Designing an antibody against ribosomal protein L29

The target is 50S ribosomal protein L29, a component of the large ribosomal subunit, from a bacterium of the Parcubacteria group.

Target sequence: MTSLFGKKPARPEWNTEKAERELERSPEALEAQRALTKTLRQELASLQAELGNILQNIEKGTAVEGTGKRIRELRKRIIEKKKELRVAQERLQRNETA

The site is helical and spans two stretches. One presents Gln48, Leu51, Gly52, Leu55, Gln56, Ile58 and Glu59, a largely nonpolar patch with polar edges. The other mixes Gly68, Ile71, Ile78 and Ile79 with the positively charged Lys69, Arg72, Arg75 and Lys82.

The binder is an antibody Fv, the paired heavy-chain and light-chain variable domains.

Starting design: VH: DVQLQESGPSLVKPSQTLSLTCSVTGDSVNTDEWSWIRKFPGNRLEYMGYVYGPGTKFYNPSLKSRISITRDTSKNQYYLDLNSVTTEDTATYYCANDMEGYWGQGTLVTVSA VL: DIVLTQSPATLSVTPGNSVSLSCRASQSIDDLLHWYQQKSHESPRLLIKYASELESGIPSRFRGRGRGTRFRLSINSVETEDFGMYFCQQTDEYPYTFGGGTKLEIK

The two are predicted to dock like this:
Amino acid sequence: MTSLFGKKPARPEWNTEKAERELERSPEALEAQRALTKTLRQELASLQAELGNILQNIEKGTAVEGTGKRIRELRKRIIEKKKELRVAQERLQRNETA
Amino acid sequence: DVQLQESGPSLVKPSQTLSLTCSVTGDSVNTDEWSWIRKFPGNRLEYMGYVYGPGTKFYNPSLKSRISITRDTSKNQYYLDLNSVTTEDTATYYCANDMEGYWGQGTLVTVSA
Amino acid sequence: DIVLTQSPATLSVTPGNSVSLSCRASQSIDDLLHWYQQKSHESPRLLIKYASELESGIPSRFRGRGRGTRFRLSINSVETEDFGMYFCQQTDEYPYTFGGGTKLEIK
Repeated sequence: MTSLFGKKPARPEWNTEKAERELERSPEALEAQRALTKTLRQELASLQAELGNILQNIEKGTAVEGTGKRIRELRKRIIEKKKELRVAQERLQRNETA
Repeated sequence: DVQLQESGPSLVKPSQTLSLTCSVTGDSVNTDEWSWIRKFPGNRLEYMGYVYGPGTKFYNPSLKSRISITRDTSKNQYYLDLNSVTTEDTATYYCANDMEGYWGQGTLVTVSA
Repeated sequence: DIVLTQSPATLSVTPGNSVSLSCRASQSIDDLLHWYQQKSHESPRLLIKYASELESGIPSRFRGRGRGTRFRLSINSVETEDFGMYFCQQTDEYPYTFGGGTKLEIK
């Protein structure tokens, strides 16, 4: 049984930044951060596969009109997802190693 | 941060194959589009082609069958081979990430007897 | 191939003044036009993507406009660090192509 009585703040002048960092390292918070990172990787891979299908059609000479716009949209989504993943990975790394 | 760095010979003789390496850090060459672009004397830029991991490729028809772009995911590198070069292939060669528009520093390759 | 024609070939400007660079496409490319800056002995740097989207870290004095066949890059209050070559690139169809460039130089 985890002692619920041992989780209360020790003093009223606790540094809120320190308290927030410790909450981010709880087993539950780390598992949530790992799950988010995994979800973002899966979403990124799905977008990259969709772009790959379009590029394969270009290689085969079967590309349709509007291909450039679709590539633009996918690149935008991929870049945004990569940024989200990088932020999530950096957060997880900080919390696992400190 | 994605970084790209070209390496290879600075001088190649006519009729030989020009071979360049792009070393990539901060992203995997097994994902996204990885391209070669060259800049001729006089500032004309030419898009040479790309590889898209896991294996899709595009080559500029202007280069016909002279060009090959390959990769080695274990080294996180990709390569340019340009066959049967002439003095008209003298240029600064860049590797680039098309997704985000990052370019390497460029390497000048001179084709001369 | 889609031909991009940049004008003027050279622009001379006193720092503090504003300039506008032109790029014209041989067919409609919607907004699939990008602007790069290249200073001497440096690699190209992406400034504007998709005609008007300012790339992260690029000063707000750079502004892109256009759609279809006519595009402009504006630089308000040119700074000494802005001198160099400017290229437009289209990504509507492969092979991607570039304009011939505009050299921005100190007057």

Numbering runs sequentially along each chain rather than following an antibody scheme. All structures and changes in binding described here are computed predictions, with no measurement to confirm them. Each candidate is compared with the parent, the best design up to that point.

The first candidate combines heavy-chain K57R with light-chain Y96N and underperforms by a wide margin in silico. In the parent, heavy-chain Lys57 only grazes target Glu59, whereas light-chain Tyr96 lies against target Arg75 and hydrogen-bonds to it. The candidate cannot be placed reliably on the target, so its contacts are unknown. Asparagine is much shorter than tyrosine and has no ring to support an arginine, which makes Y96N the likelier cause, though the pairing leaves this open.

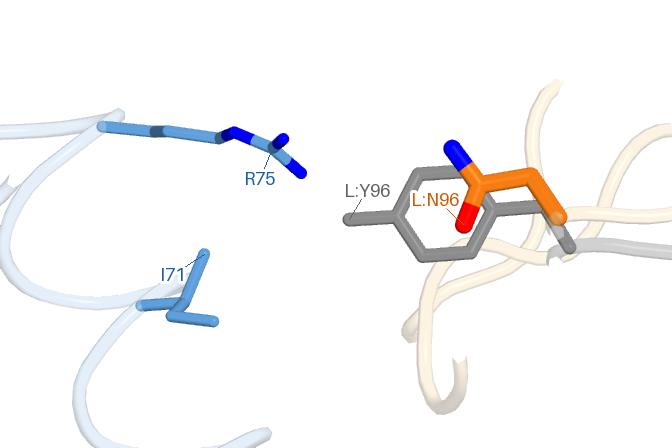
Light-chain Y96N near target Ile71 and Arg75, with the old side chain in gray, the new one in orange and target residues in blue. Throughout, dashed lines are the polar contacts of just the one model drawn; the description keeps to bonds found in a majority of the models.

Heavy-chain T56I gives a predicted gain. In the second heavy-chain binding loop, CDR-H2, Thr56 rests against target Leu55 and Glu59; isoleucine keeps Leu55 and trades Glu59 for Gly52. Glycine leaves an open spot on a helix, and a larger, nonpolar side chain plausibly covers it and the nearby leucine better. The gain comes even though heavy-chain Asp32 loses its hydrogen bond to target Gln48. This candidate becomes the parent.

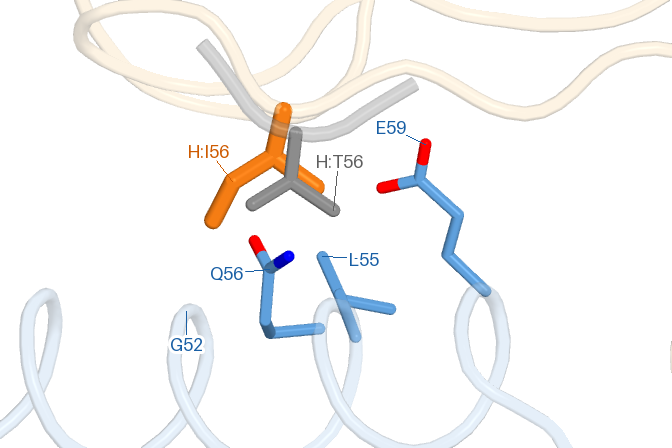
Heavy-chain T56I beside target Gly52, Leu55, Gln56 and Glu59.

Heavy-chain I56D with light-chain Y50R brings a large predicted loss. No dependable model of the complex emerges, but the parent suggests two possible problems. Aspartate would put a negative charge where heavy-chain Ile56 covers target Gly52 and Leu55. Arginine would put a positive charge where light-chain Tyr50 leans on target Arg72. Either mismatch could be responsible.

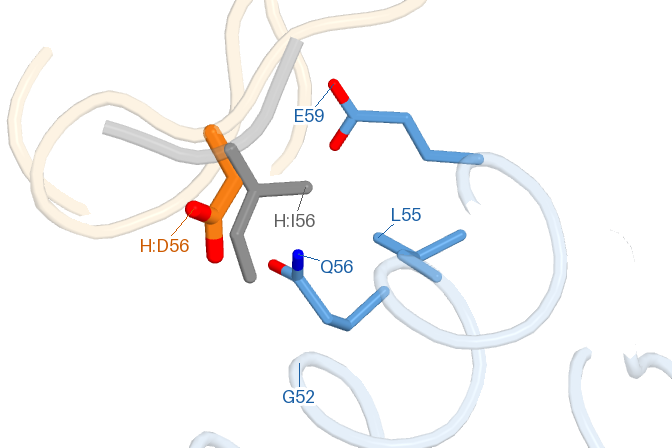
Heavy-chain I56D laid onto the parent's pose, with target Gly52, Leu55, Gln56 and Glu59.

With heavy-chain Y50F and E100Q, predicted binding is essentially unchanged. Heavy-chain Phe50 meets target Leu55 just as tyrosine does. In CDR-H3, heavy-chain Gln100 keeps the glutamate's contact with target Ile79 and also touches and hydrogen-bonds to target Lys82. Elsewhere, light-chain Tyr50 and Glu53 reach target Lys76 and heavy-chain Asp32 regains its bond to target Gln48, while heavy-chain Thr31 and Met99 let go of target Gln48 and Ile79, respectively. These shifts may simply cancel, and the parent stays.

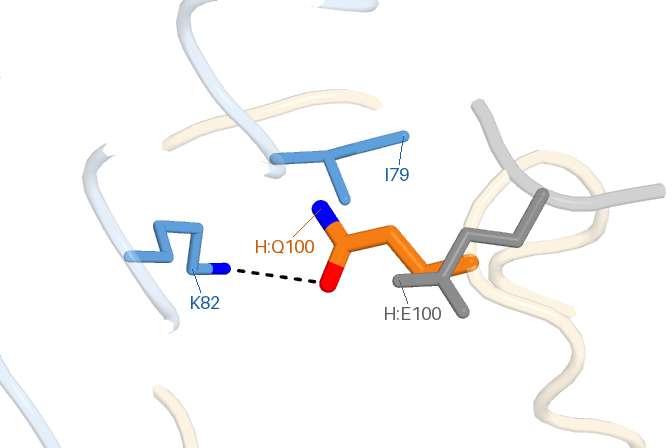
Heavy-chain E100Q with target Ile79 and Lys82.

Light-chain T91I, on its own, underperforms severely in silico. The parent's threonine, in CDR-L3, makes only glancing contact with target Gly68, and the candidate has no trustworthy binding pose. So faint a contact does not explain the loss. One possibility is that the longer isoleucine crowds neighbouring antibody residues and disturbs the loops.

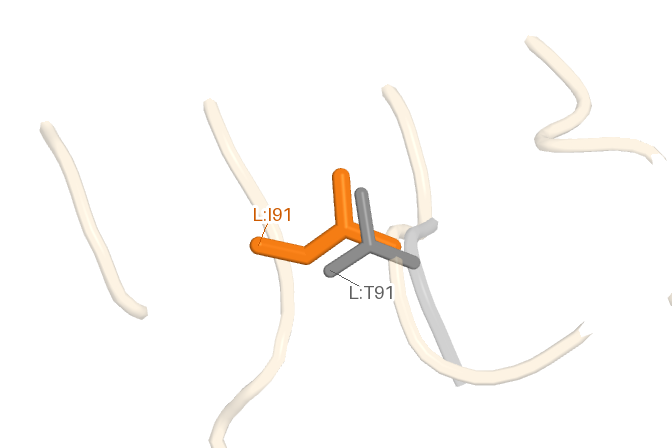
Light-chain T91I laid onto the parent's pose, with no target residue close enough to be drawn.

The candidate carrying heavy-chain F58Y and G101I outperforms the parent in silico. Heavy-chain Phe58 has no stable contact with the target, but tyrosine settles against target Ile58, extending coverage of the nonpolar patch. Heavy-chain position 101 stays clear of the target as either glycine or isoleucine, and heavy-chain Thr31 slips away from target Gln48. The new tyrosine contact is the visible explanation, although G101I could contribute by shaping CDR-H3. Both substitutions are carried forward.

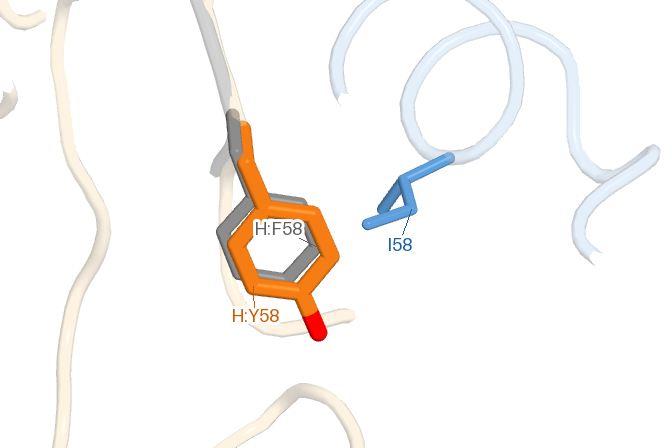
Heavy-chain F58Y next to target Ile58.

Heavy-chain G55S together with light-chain T91V yields a predicted gain, and both join the parent. The contacts do not account for it: heavy-chain position 55 has no steady partner on the target before or after, and light-chain Val91 brushes target Gly68 as threonine does. Valine is nearly the size of threonine, so its acceptance where isoleucine fares badly would fit a tight space. The credit cannot be assigned to either substitution alone.

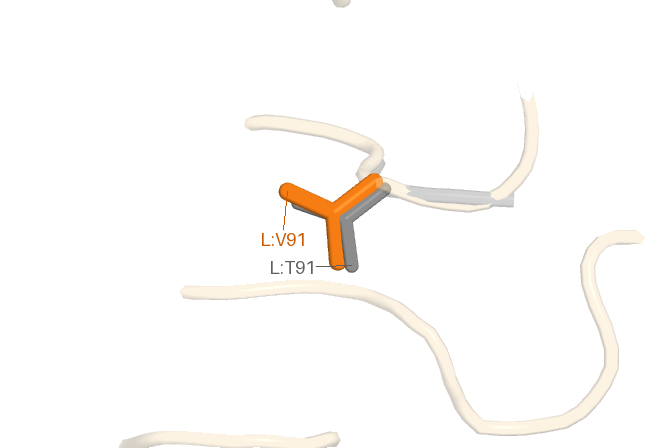
Light-chain T91V, with no target residue near enough to be drawn.

Light-chain L32K and Y96G together produce a large predicted loss. In CDR-L1, Leu32 nestles against target Gly68, Lys69 and Arg72, whereas lysine only skims the first two, perhaps repelled by this positive surface. Light-chain Gly96 has no side chain to keep the tyrosine's hydrogen bond to target Arg75. The damage also spreads: light-chain Asp30 loses its contact and salt bridge with target Lys69, and heavy-chain Tyr58 leaves target Ile58.

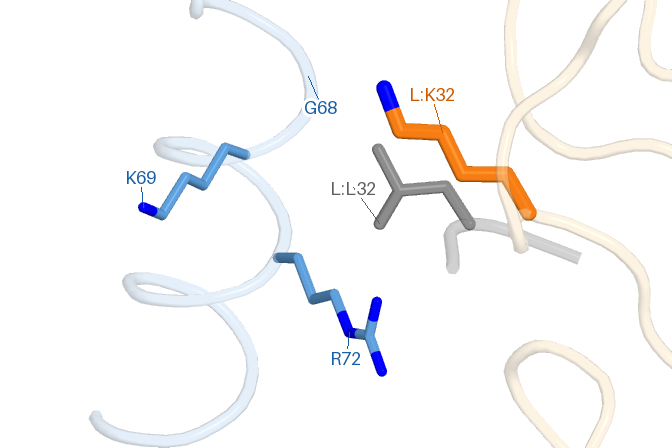
Light-chain L32K with target Gly68, Lys69 and Arg72.

Pairing heavy-chain Y58M with light-chain Y50F gives a candidate that underperforms in silico. Light-chain Phe50 still rests on target Arg72, but heavy-chain Met58 does not hold the tyrosine's contact with target Ile58. Light-chain Tyr94 picks up target Leu55, which is evidently not enough to compensate. The flexible methionine is the more obvious suspect, though the missing light-chain hydroxyl may matter too.

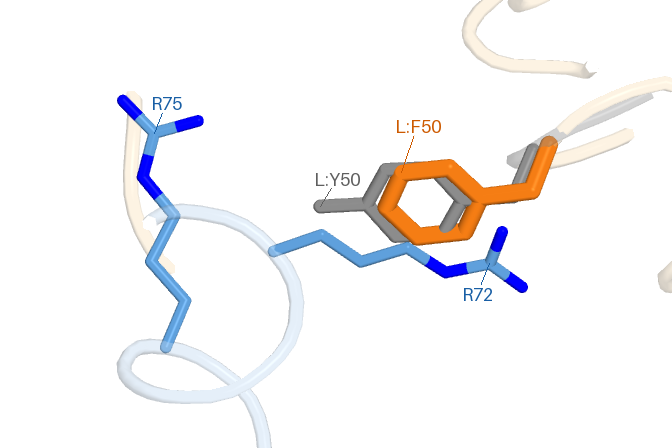
Light-chain Y50F with target Arg72 and Arg75.

Heavy-chain Y58W with heavy-chain Y59L comes out about level with the parent in silico and is not kept. The tryptophan touches target Ile58 and Glu59 only lightly, and heavy-chain Ile56 loses a contact that it makes with target Gln56 in the parent. Heavy-chain position 59 remains off the target with either side chain. The even result despite looser packing suggests that close contact with target Ile58 is not the whole story at heavy-chain position 58.

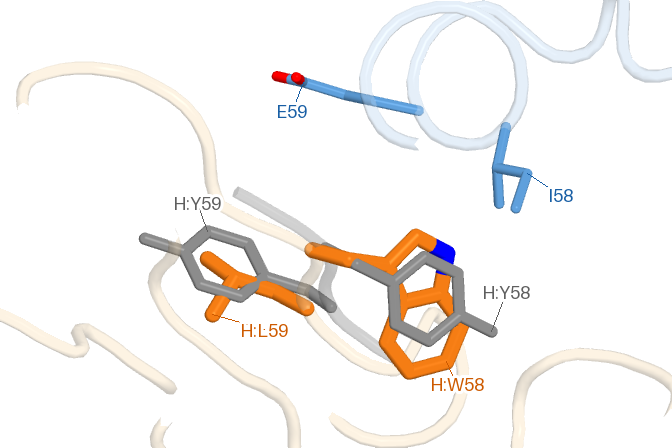
Heavy-chain Y58W and Y59L, with target Ile58 and Glu59.

For heavy-chain D27E plus Y58R, the result is a predicted loss. In CDR-H1, glutamate preserves the aspartate's salt bridge to target Lys82. Heavy-chain Arg58 still lies against target Ile58 and even hydrogen-bonds to its backbone, but heavy-chain Glu33 and Ile56 lose their contacts with target Leu55 and Gln56, respectively. An added hydrogen bond may be poor payment for weaker packing nearby and a charge beside a nonpolar patch.

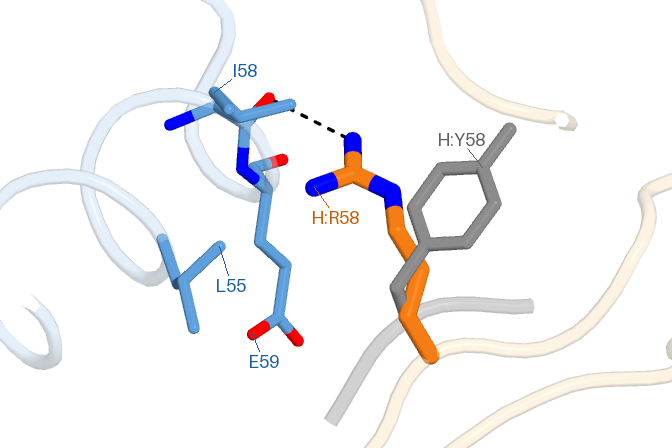
Heavy-chain Y58R with target Leu55, Ile58 and Glu59.

Heavy-chain D32G combined with light-chain Y94W underperforms heavily in silico. In the parent, heavy-chain Asp32 forms a salt bridge with target Lys82, while light-chain Tyr94 touches target Ile58 and hydrogen-bonds to target Arg75. The candidate's position on the target is too uncertain to read contacts from. Chemically, glycine removes the charge and may loosen CDR-H1, while tryptophan adds bulk and lacks the hydroxyl.

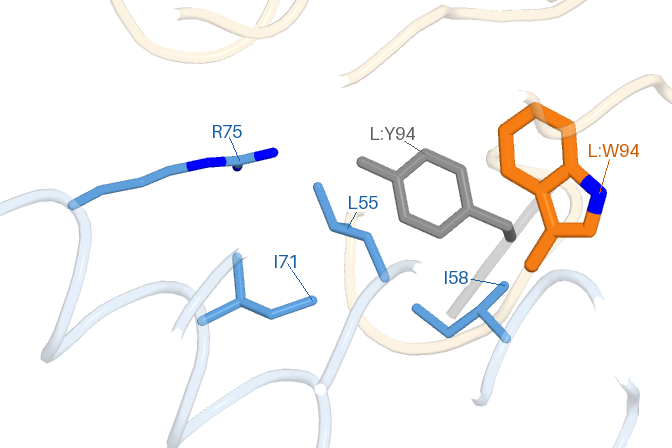
Light-chain Y94W laid onto the parent's pose, with target Leu55, Ile58, Ile71 and Arg75.

A large predicted loss follows from heavy-chain Y50K with Y52N. Heavy-chain Tyr50 sits on target Leu55, whereas lysine brings its positive charge close to target Arg75. Heavy-chain Tyr52 covers target Leu51, Gly52 and Leu55 and hydrogen-bonds to the backbone of target Gln48; asparagine keeps only Leu55. Heavy-chain Glu33 shifts from target Leu55 to Leu51, and heavy-chain Tyr58 and Tyr59 find target Glu59. These adjustments apparently cannot offset the repulsion and the missing rings.

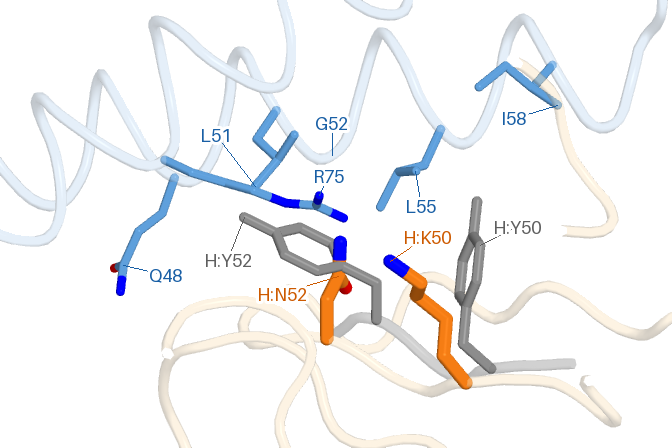
Heavy-chain Y52N and Y50K among target Gln48, Leu51, Gly52, Leu55, Ile58 and Arg75.

Heavy-chain Y50F with light-chain D31S makes no appreciable predicted difference, so the parent stands. Phenylalanine again keeps the contact with target Leu55, suggesting that the ring matters more than the hydroxyl at this heavy-chain position. Light-chain Ser31 merely grazes target Arg72 where aspartate forms a salt bridge, and light-chain Asp30 loses its bridge to target Lys69. These charge pairs seem dispensable here, perhaps because water competes for them and light-chain Glu53 still pairs with target Arg72.

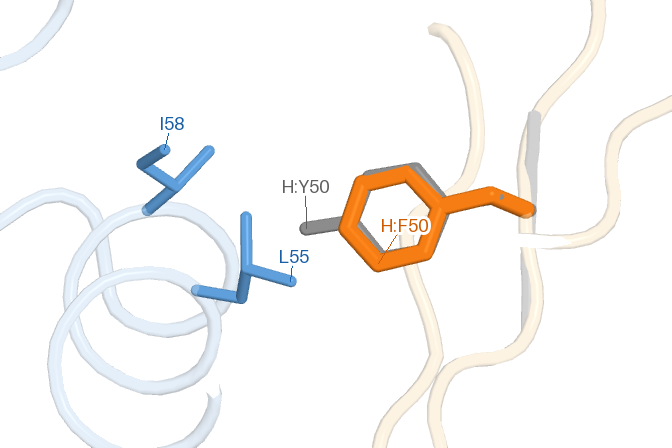
Heavy-chain Y50F beside target Leu55 and Ile58.

The single substitution heavy-chain Y52W underperforms in silico. Tryptophan still covers target Leu51, Gly52 and Leu55 and also presses on target Gln48, but the tyrosine's hydrogen bond to the Gln48 backbone is gone. A new bond from heavy-chain Tyr50 to the backbone of target Leu55 does not make up for the change. The likely reading is that tyrosine offers both the right ring size and a well-placed hydroxyl.

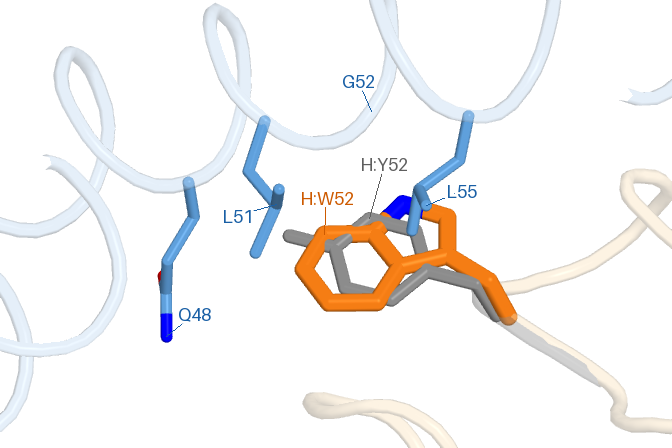
Heavy-chain Y52W with target Gln48, Leu51, Gly52 and Leu55.

Heavy-chain E100Y alongside light-chain Y94W leads to a predicted loss. Heavy-chain Tyr100 touches target Ile79 as glutamate does, so its ring finds no new partner, and a negative charge disappears from beside a positive surface. Light-chain Trp94 keeps target Ile58 but gives up the hydrogen bond to target Arg75. Both candidates with this tryptophan fall behind the parent, which points to the lost bond, although each carries another substitution.

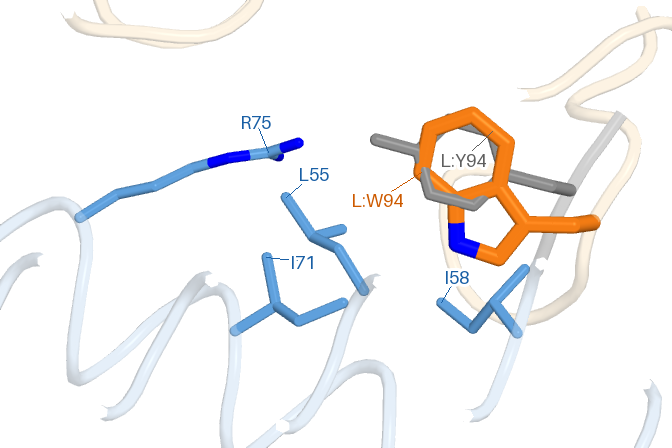
Light-chain Y94W with target Leu55, Ile58, Ile71 and Arg75.

The best design overall carries heavy-chain G55S, T56I, F58Y and G101I with light-chain T91V. It far outperforms the starting design in silico, and its interface is modelled with confidence.

Final design: VH: DVQLQESGPSLVKPSQTLSLTCSVTGDSVNTDEWSWIRKFPGNRLEYMGYVYGPSIKYYNPSLKSRISITRDTSKNQYYLDLNSVTTEDTATYYCANDMEIYWGQGTLVTVSA VL: DIVLTQSPATLSVTPGNSVSLSCRASQSIDDLLHWYQQKSHESPRLLIKYASELESGIPSRFRGRGRGTRFRLSINSVETEDFGMYFCQQVDEYPYTFGGGTKLEIK

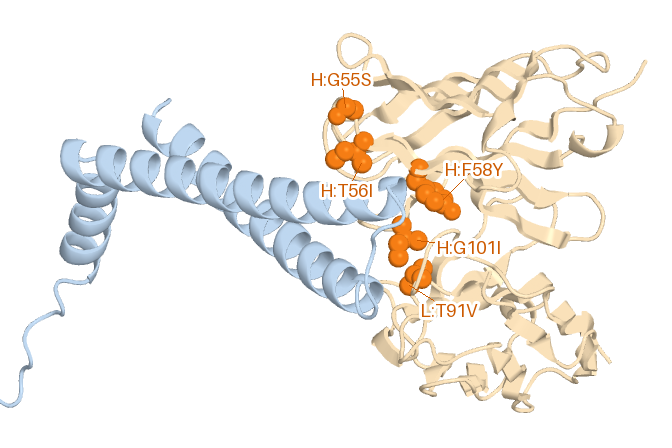
The whole final complex, with the target in pale blue, the binder in pale orange and the side chains that differ from the start as orange spheres.

Against this target, the predictions favor covering the patch from Leu51 to Ile58 with rings and nonpolar side chains, mainly from CDR-H2. The clearest preferences, each shown by a single substitution, are isoleucine over threonine at heavy-chain position 56 and tyrosine over tryptophan at heavy-chain position 52. Paired substitutions suggest tyrosine or phenylalanine at heavy-chain position 50, and tyrosine or possibly tryptophan at heavy-chain position 58.

On the positive stretch, the predictions favor keeping the partners of target Arg75: the hydrogen-bonding light-chain Tyr94 and Tyr96, along with heavy-chain Glu33 and Met99, which are never varied. Light-chain Leu32 and Tyr50 supply uncharged packing around target Arg72. Acidic residues at heavy-chain positions 27 and 32 complement target Lys82, while the salt bridges from light-chain Asp30 and Asp31 appear less important.

The predictions argue against charged side chains on the nonpolar patch, positive ones facing target Lys69, Arg72 or Arg75, and replacements that remove the tyrosine hydrogen bonds to target Arg75 or the Gln48 backbone. They also favor keeping light-chain position 91 small, as valine or threonine, even though it hardly meets the target.